Designing a minibinder against a bacterial THAP4-like beta-barrel

A tryptophan on a loop is the landmark of this site on a bacterial THAP4-like heme-binding beta-barrel domain-containing protein. The site also offers leucines, arginines and a cluster of phenylalanines. All structures and binding outcomes here are computed predictions, not measurements.

The target sequence: MVTPLQPKEFFTGIWKGEGELSPHPLLRWVVPKERIRFLSQPIWLSDVVWVAKERLEFSSGDVILRTMFVEIVGTDRLHVTADDMPLGADIILHEKGFRFTPYYIWPCYRGRRWRLKCIDESLIDENGAIHDTIKMFFFGFPVATMALTVARI

The starting binder, 64 residues long: MTLEEIVKESWKEVLKVMDESDEFDKDDPEEYFQFGKGFLVFILSLKFGKKKEIEKIIDELRNS

Predicted structure:
Amino acid sequence: MVTPLQPKEFFTGIWKGEGELSPHPLLRWVVPKERIRFLSQPIWLSDVVWVAKERLEFSSGDVILRTMFVEIVGTDRLHVTADDMPLGADIILHEKGFRFTPYYIWPCYRGRRWRLKCIDESLIDENGAIHDTIKMFFFGFPVATMALTVARI
Amino acid sequence: MTLEEIVKESWKEVLKVMDESDEFDKDDPEEYFQFGKGFLVFILSLKFGKKKEIEKIIDELRNS
């Protein structure tokens, strides 16, 4: 049986992309829709561990810098931690891409630290580009969806 | 739109979200109300301030 994805072959090089942050109707008066530019460079530290530094630039002018540490822990399973992801998450590889186990992040937005639960799945298209969808919840309320399309350059 | 109209529209959406979700305790009406109120006051006050005015409007909607 062929696995859908080989991490060391796939998660390498420089990845660039674009997307949107779309507020849920509950937040329509407070949070504008934003466009996002994305940059990431995974760097392998060993045969099973890599670090990825990510940059997200929002149309508002805000910038988020994020460092992710990812470890291969099984045939189709990775473990990830990040600056704003204190409980970590696993990534489950499947034939069409990968999904995270539900996780929490603590972004700073509008001068406030938000604790968001994230449901996050990436689908890989025929050209190897990643289509990532992240649904975000604040104390059970849906608050936003981030959608990114990212490709290796 | 006035602040009162914004709060009324938003409250309807809050109630819809809470009713359709399994995350909220529907068997405790007071806790259910206070949780939705707290969320909406937090969200709208980020833009409009006027926390006490928003609270008053939500309380009046409950009593109508």

That tryptophan, target W29, shares its loop with L26, L27, R28 and V30. Target R110 to W114 and F138 to V143 supply most of the remaining surface. The binder meets them with helix 1, helix 2 and the loop between. Each candidate is compared with the parent sequence, the best binder so far.

1. In helix 2, L46 rests against target V30, R112 and W114, and F48 against target W29. What does L46V/F48E do? Predicted affinity is lower. V46 trades target W114 for R110, while E48 finds no stable partner. Losing contact with both tryptophans probably outweighs a new backbone hydrogen bond from F42 to target R112.

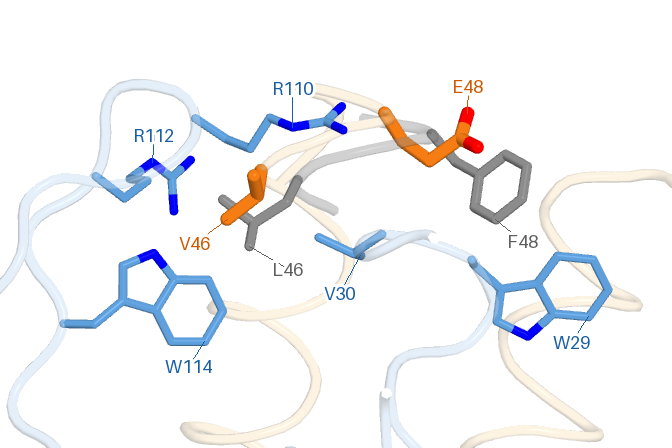
L46V/F48E beside target W29, V30, R112 and W114, with old side chains gray, new ones orange and target residues blue. Dashes in these pictures mark polar contacts in a single prediction; the text counts only contacts that most of the models share.

2. E9 in helix 1 forms a salt bridge with target R28, and loop residue F24 covers target G140 and F141. How does E9I/F24L fare? It scores below the parent sequence. I9 only grazes R28 and L24 has no lasting contact, so either loss could be responsible.

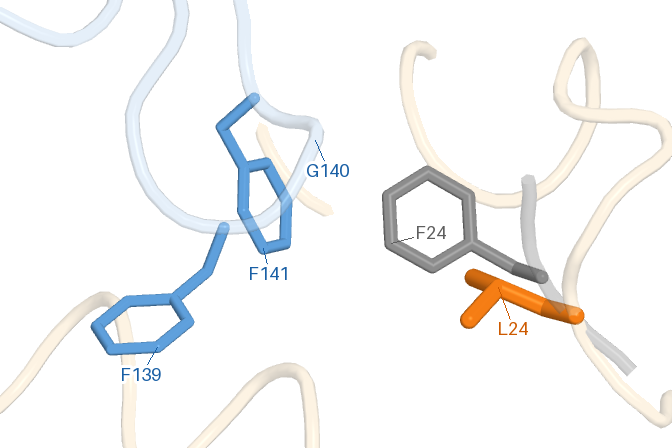
F24L near target F139, G140 and F141.

3. In helix 2, Q34 has no regular target partner, while F35 touches target F141. What follows from Q34E/F35I? The pair is predicted to strengthen binding and is carried forward. I35 still meets F141, E34 stays unengaged, and binder V17 loses its F141 contact. These contacts do not explain the gain.

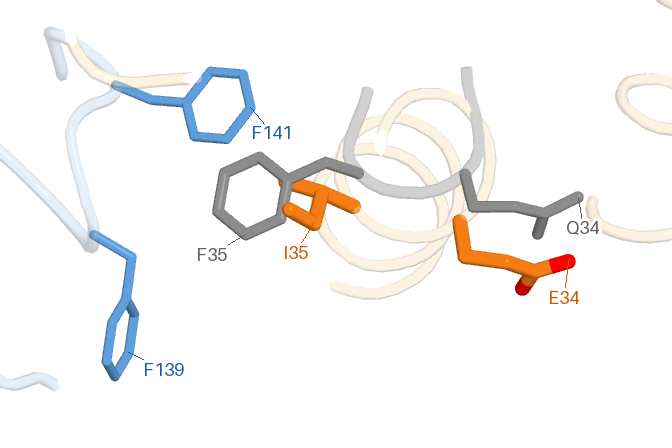
Q34E/F35I with target F139 and F141.

4. Neither Y32 nor G38 in helix 2 consistently touches the target. What about Y32N/G38K? Predicted affinity is higher, and this becomes the parent sequence. Neither new residue makes a stable contact, but V17 regains target F141 as I35 leaves it, and F39 reaches target F139. The benefit may be indirect, perhaps because replacing glycine steadies the helix.

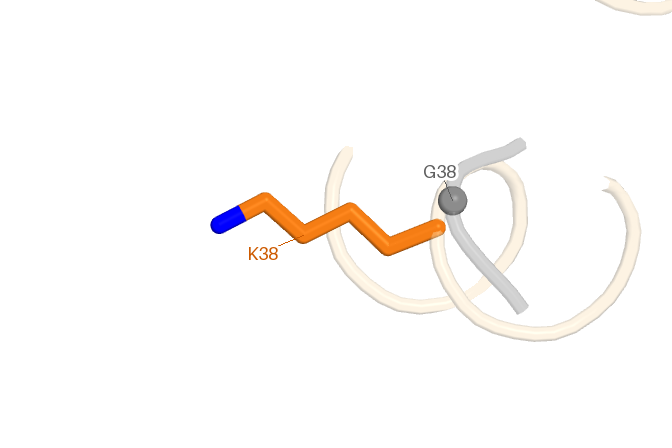
G38K, with no target residue close enough to draw.

5. In helix 2, F39 spans target L26, F138, F139, F141 and V143, while F42 lies against target R112, W114 and F138. Where does F39I/F42Q land? Far below the parent sequence. I39 keeps only F141, Q42 keeps W114 and F138, and the E9 salt bridge disappears. The two rings likely provide nonpolar coverage that these replacements cannot match.

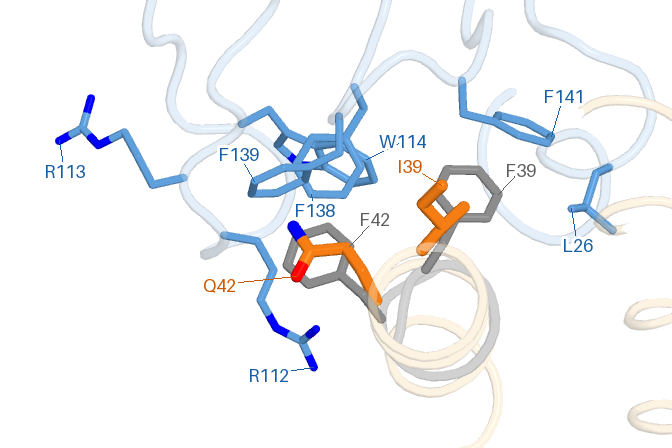
F39I/F42Q among target L26, W114, F138 and F141.

6. In helix 1, V17 contacts target L26, F141 and P142, and M18 also meets F141. What happens with V17L/M18D? Predicted affinity is much lower. No reliable bound arrangement emerges, so new contacts cannot be read. A charge beside F141 or crowding at position 17 could be to blame.

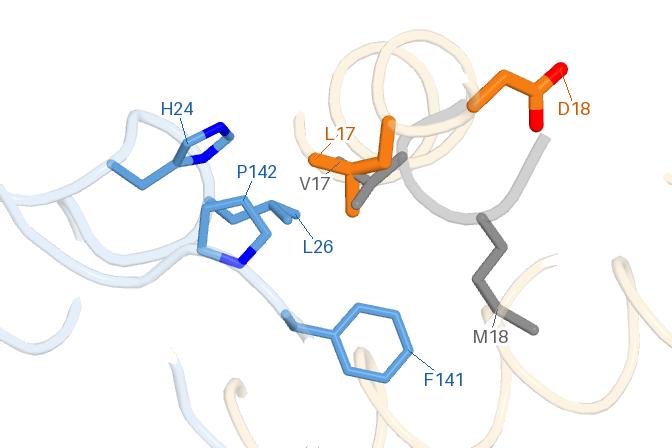
V17L/M18D with target L26, F141 and P142.

7. V17 has those same three partners, and S45 in helix 2 brushes target R112. How about V17F/S45Q? It is expected to reduce affinity sharply. Q45 remains marginal and F17 keeps F141 and P142, but binder positions 13, 14 and 17 all lose target L26. The bulky ring may push helix 1 away.

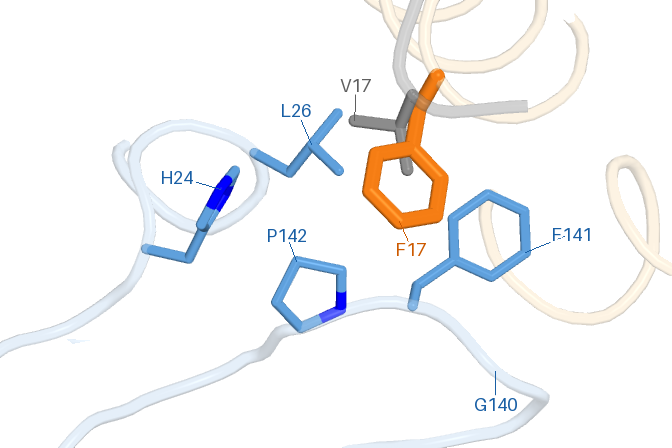
V17F beside target L26, F141 and P142.

8. I6 in helix 1 leans on target W29, and E9 pairs with target R28. What does I6V/E9F bring? Predicted affinity is about unchanged, and the parent sequence stays. V6 retains W29, F9 lies against R28 and W29, and binder E13 takes up a salt bridge to R28, plausibly compensating for the lost one.

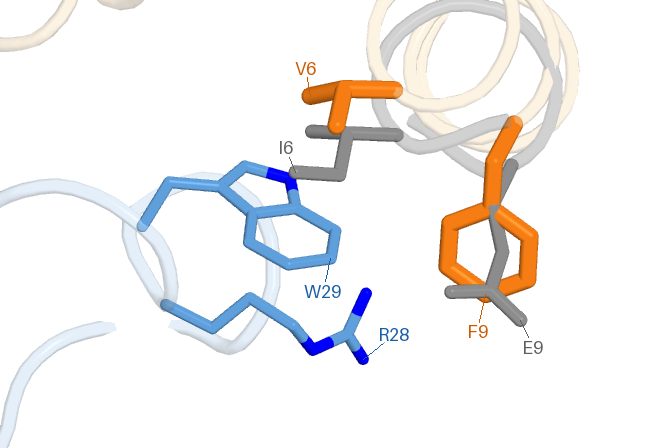
I6V/E9F with target R28 and W29.

9. I43 in helix 2 touches target L27 and W114, while E9 holds its salt bridge. What is the effect of E9A/I43L? It is predicted to weaken binding greatly. A9 loses contact, and L43 exchanges target W114 for V30. Since E9 is replaceable in candidate 8, suspicion falls on I43L, though alanine lacks the compensating contacts of F9.

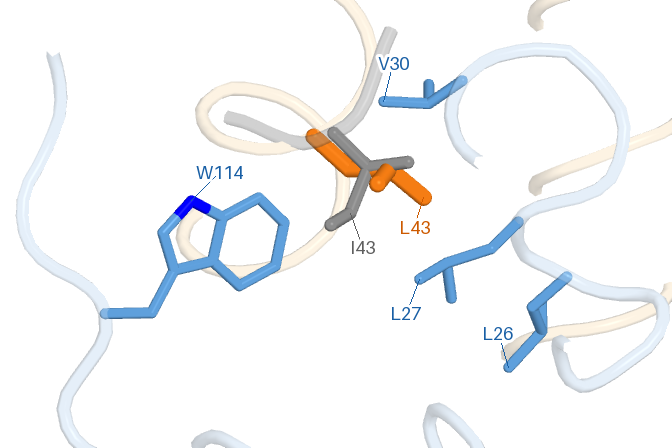
I43L among target L27, V30 and W114.

10. With E9 on target R28 and F42 on target R112, W114 and F138, how does E9M/F42L compare? It scores far below the parent sequence. The binder cannot be placed with confidence, so blaming the missing ring is only an inference.

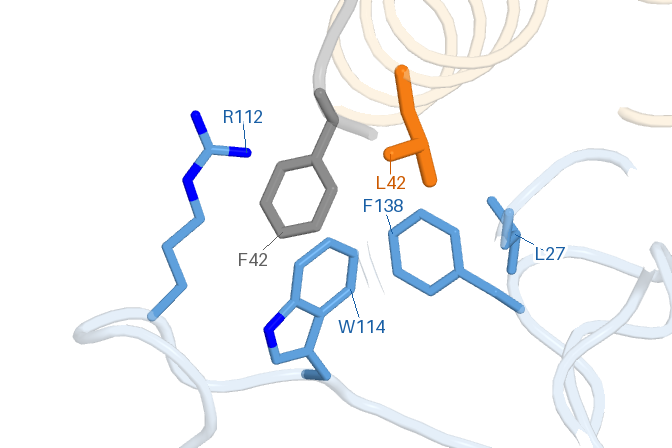
F42L with target R112, W114 and F138.

11. In helix 2, L44 meets target W29, and L46 meets target V30, R112 and W114. What comes of L44M/L46M? It scores about level and is not kept. Both methionines preserve those partners and M46 adds target R110, suggesting that flexible nonpolar chains can stand in here.

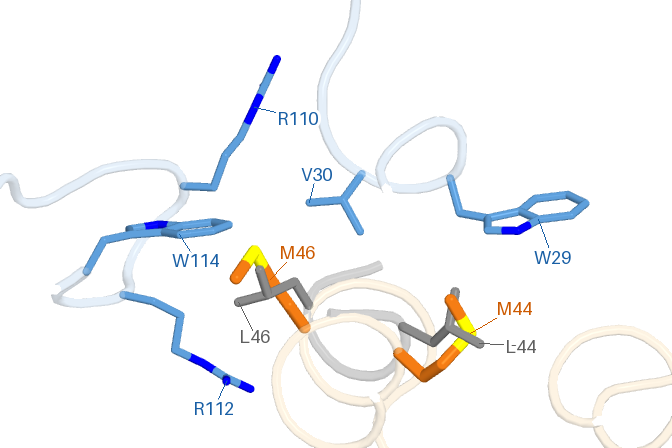
L44M/L46M beside target W29, V30, R110 and W114.

12. Loop residue E23 skims target G140, and F42 sits on target R112, W114 and F138. What does E23L/F42W yield? Lower predicted affinity. Yet L23 settles onto G140, and W42 keeps all three partners while adding a backbone hydrogen bond to R112. The contacts leave this decline unexplained.

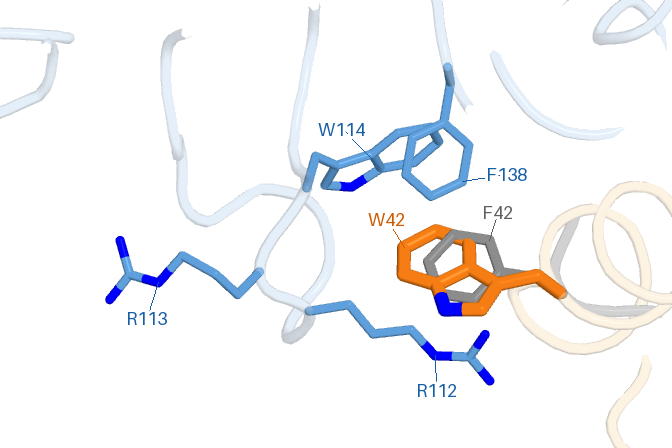
F42W near target R112, W114 and F138.

13. Given those same F42 partners, and L44 on target W29, what should we expect from F42L/L44M? Predicted affinity is much lower. Both positions keep their partners, but L46 loses target V30 and R112, and F39 loses target F139. L44M is tolerated in candidate 11, making F42L the likelier cause.

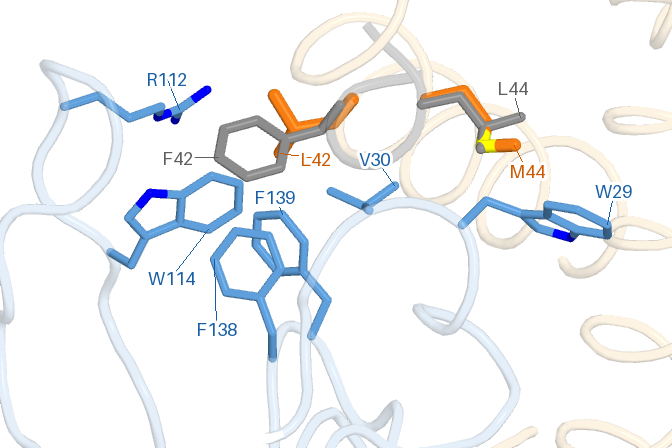
F42L/L44M with target W29, R112, W114 and F138.

14. Return to E9 on target R28 and F24 on target G140 and F141. How does E9Q/F24L perform? It is expected to reduce affinity. Q9 hardly reaches R28, although E13 now pairs with it, and L24 again disengages. The echo of candidate 2 points toward F24L without isolating it.

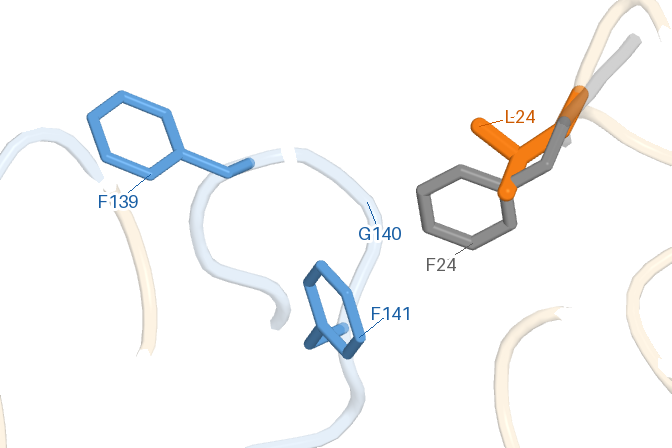
F24L beside target G140 and F141.

15. F42 and I43 share target W114, with F42 also on target R112 and F138, and I43 on target L27. What about F42Y/I43L? It scores far below the parent sequence. Y42 adds hydrogen bonds to target R112 and the R113 backbone, but L43 again trades W114 for V30. As in candidate 9, isoleucine's shape may matter.

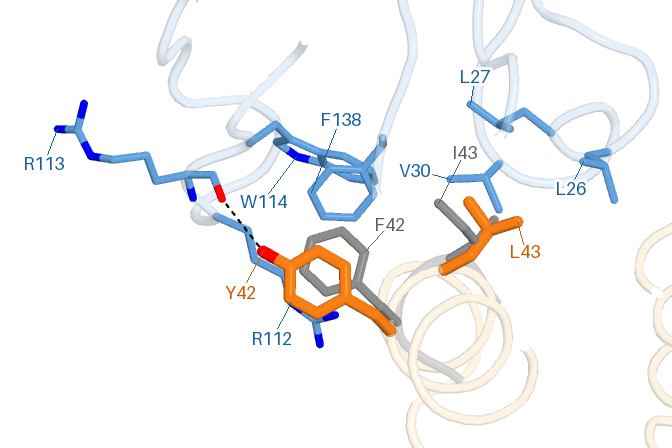
F42Y/I43L among target L27, V30, R112, R113 and W114.

16. V14 in helix 1 touches target L26 and F141, both part of the broad patch under F39. Where does V14I/F39I lead? To much lower predicted affinity. I14 retains its partners, but I39 misses target L26 and V143, and I43 loses target W114. Together with candidate 5, this suggests position 39 needs its ring, though V14I may contribute.

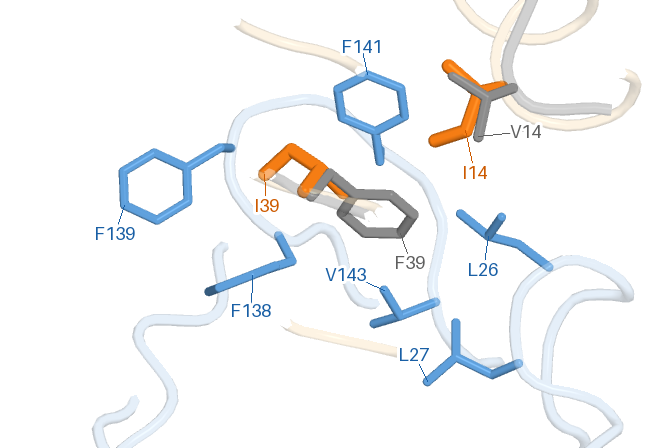
V14I/F39I with target L26, F138, F141 and V143.

17. In helix 2, E31 lacks a consistent target contact and G36 just grazes target F141. What does E31K/G36A change? It is expected to enhance affinity, and both edits are kept. K31 stays unengaged and A36 marginal, so contacts offer no explanation. Alanine may stabilize the helix, or the charge reversal may help.

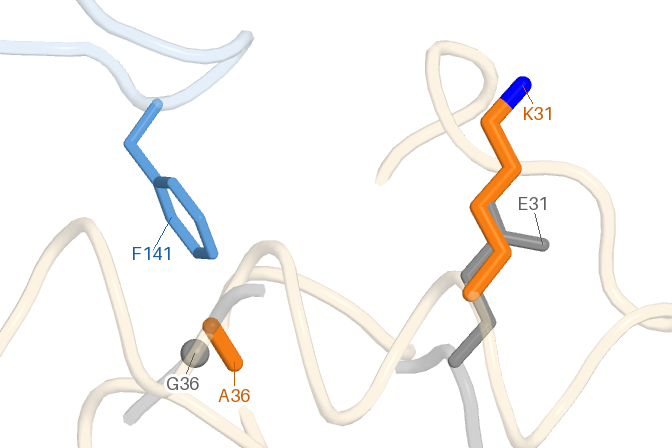
E31K/G36A with target F141.

18. K38 now lies against target F139, and L46 still meets target V30, R112 and W114. How does K38Y/L46F turn out? It is predicted to weaken binding. Y38 keeps F139 and F46 adds target R110, but binder F39 loses F139. The added bulk may disturb neighboring packing.

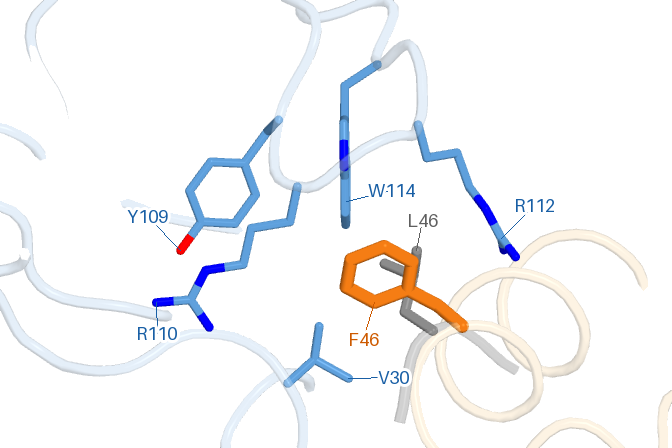
L46F beside target V30, R110, R112 and W114.

19. V14 rests on target F141, which A36 only brushes. What results from V14I/A36D? Predicted affinity is far lower. Contacts at both positions are essentially unchanged and do not explain it. Aspartate may be costly within a helix beside a nonpolar ring, but V14I also appears in candidate 16 and cannot be cleared.

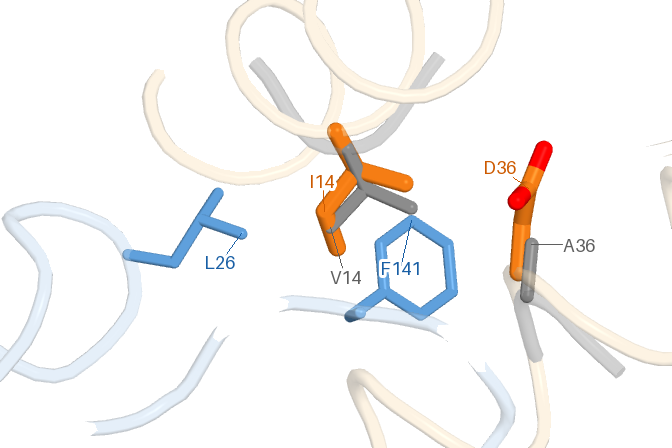
V14I/A36D near target L26 and F141.

The best design is candidate 17, which carries E31K/Y32N/Q34E/F35I/G36A/G38K and has far higher predicted affinity than the start, with a confidently modelled interface.

Its sequence: MTLEEIVKESWKEVLKVMDESDEFDKDDPEKNFEIAKKFLVFILSLKFGKKKEIEKIIDELRNS

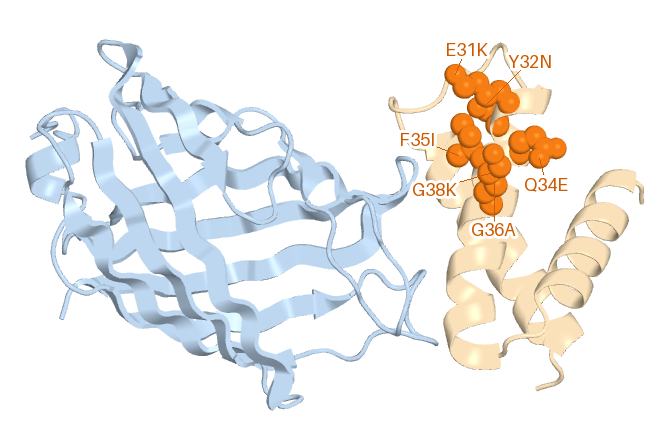
The final complex, with the target pale blue, the binder pale orange and side chains that differ from the start as orange spheres.

What, then, does this target want? The predictions favor a closely fitted nonpolar face: phenylalanine at 39 across target L26 and the phenylalanine cluster, phenylalanine at 42 and isoleucine at 43 on target W114, and leucine or methionine at 46. Around target F141 they favor compact V14 and V17 alongside M18 and F24. Nonpolar I6, L44 and F48 surround target W29, with S10 adding a hydrogen bond, while glutamate at 9 or 13 pairs with target R28.

Because edits come in pairs, these individual preferences remain inferences. The predicted gains all come from positions 31 to 38 of helix 2, mostly at the edge of the interface, and two include replacing a glycine. The predictions favor refining that stretch while avoiding substitutions at 39, 42 and 43, a smaller residue at 24, extra bulk at 14 or 17, and acidic side chains beside target W29 or F141.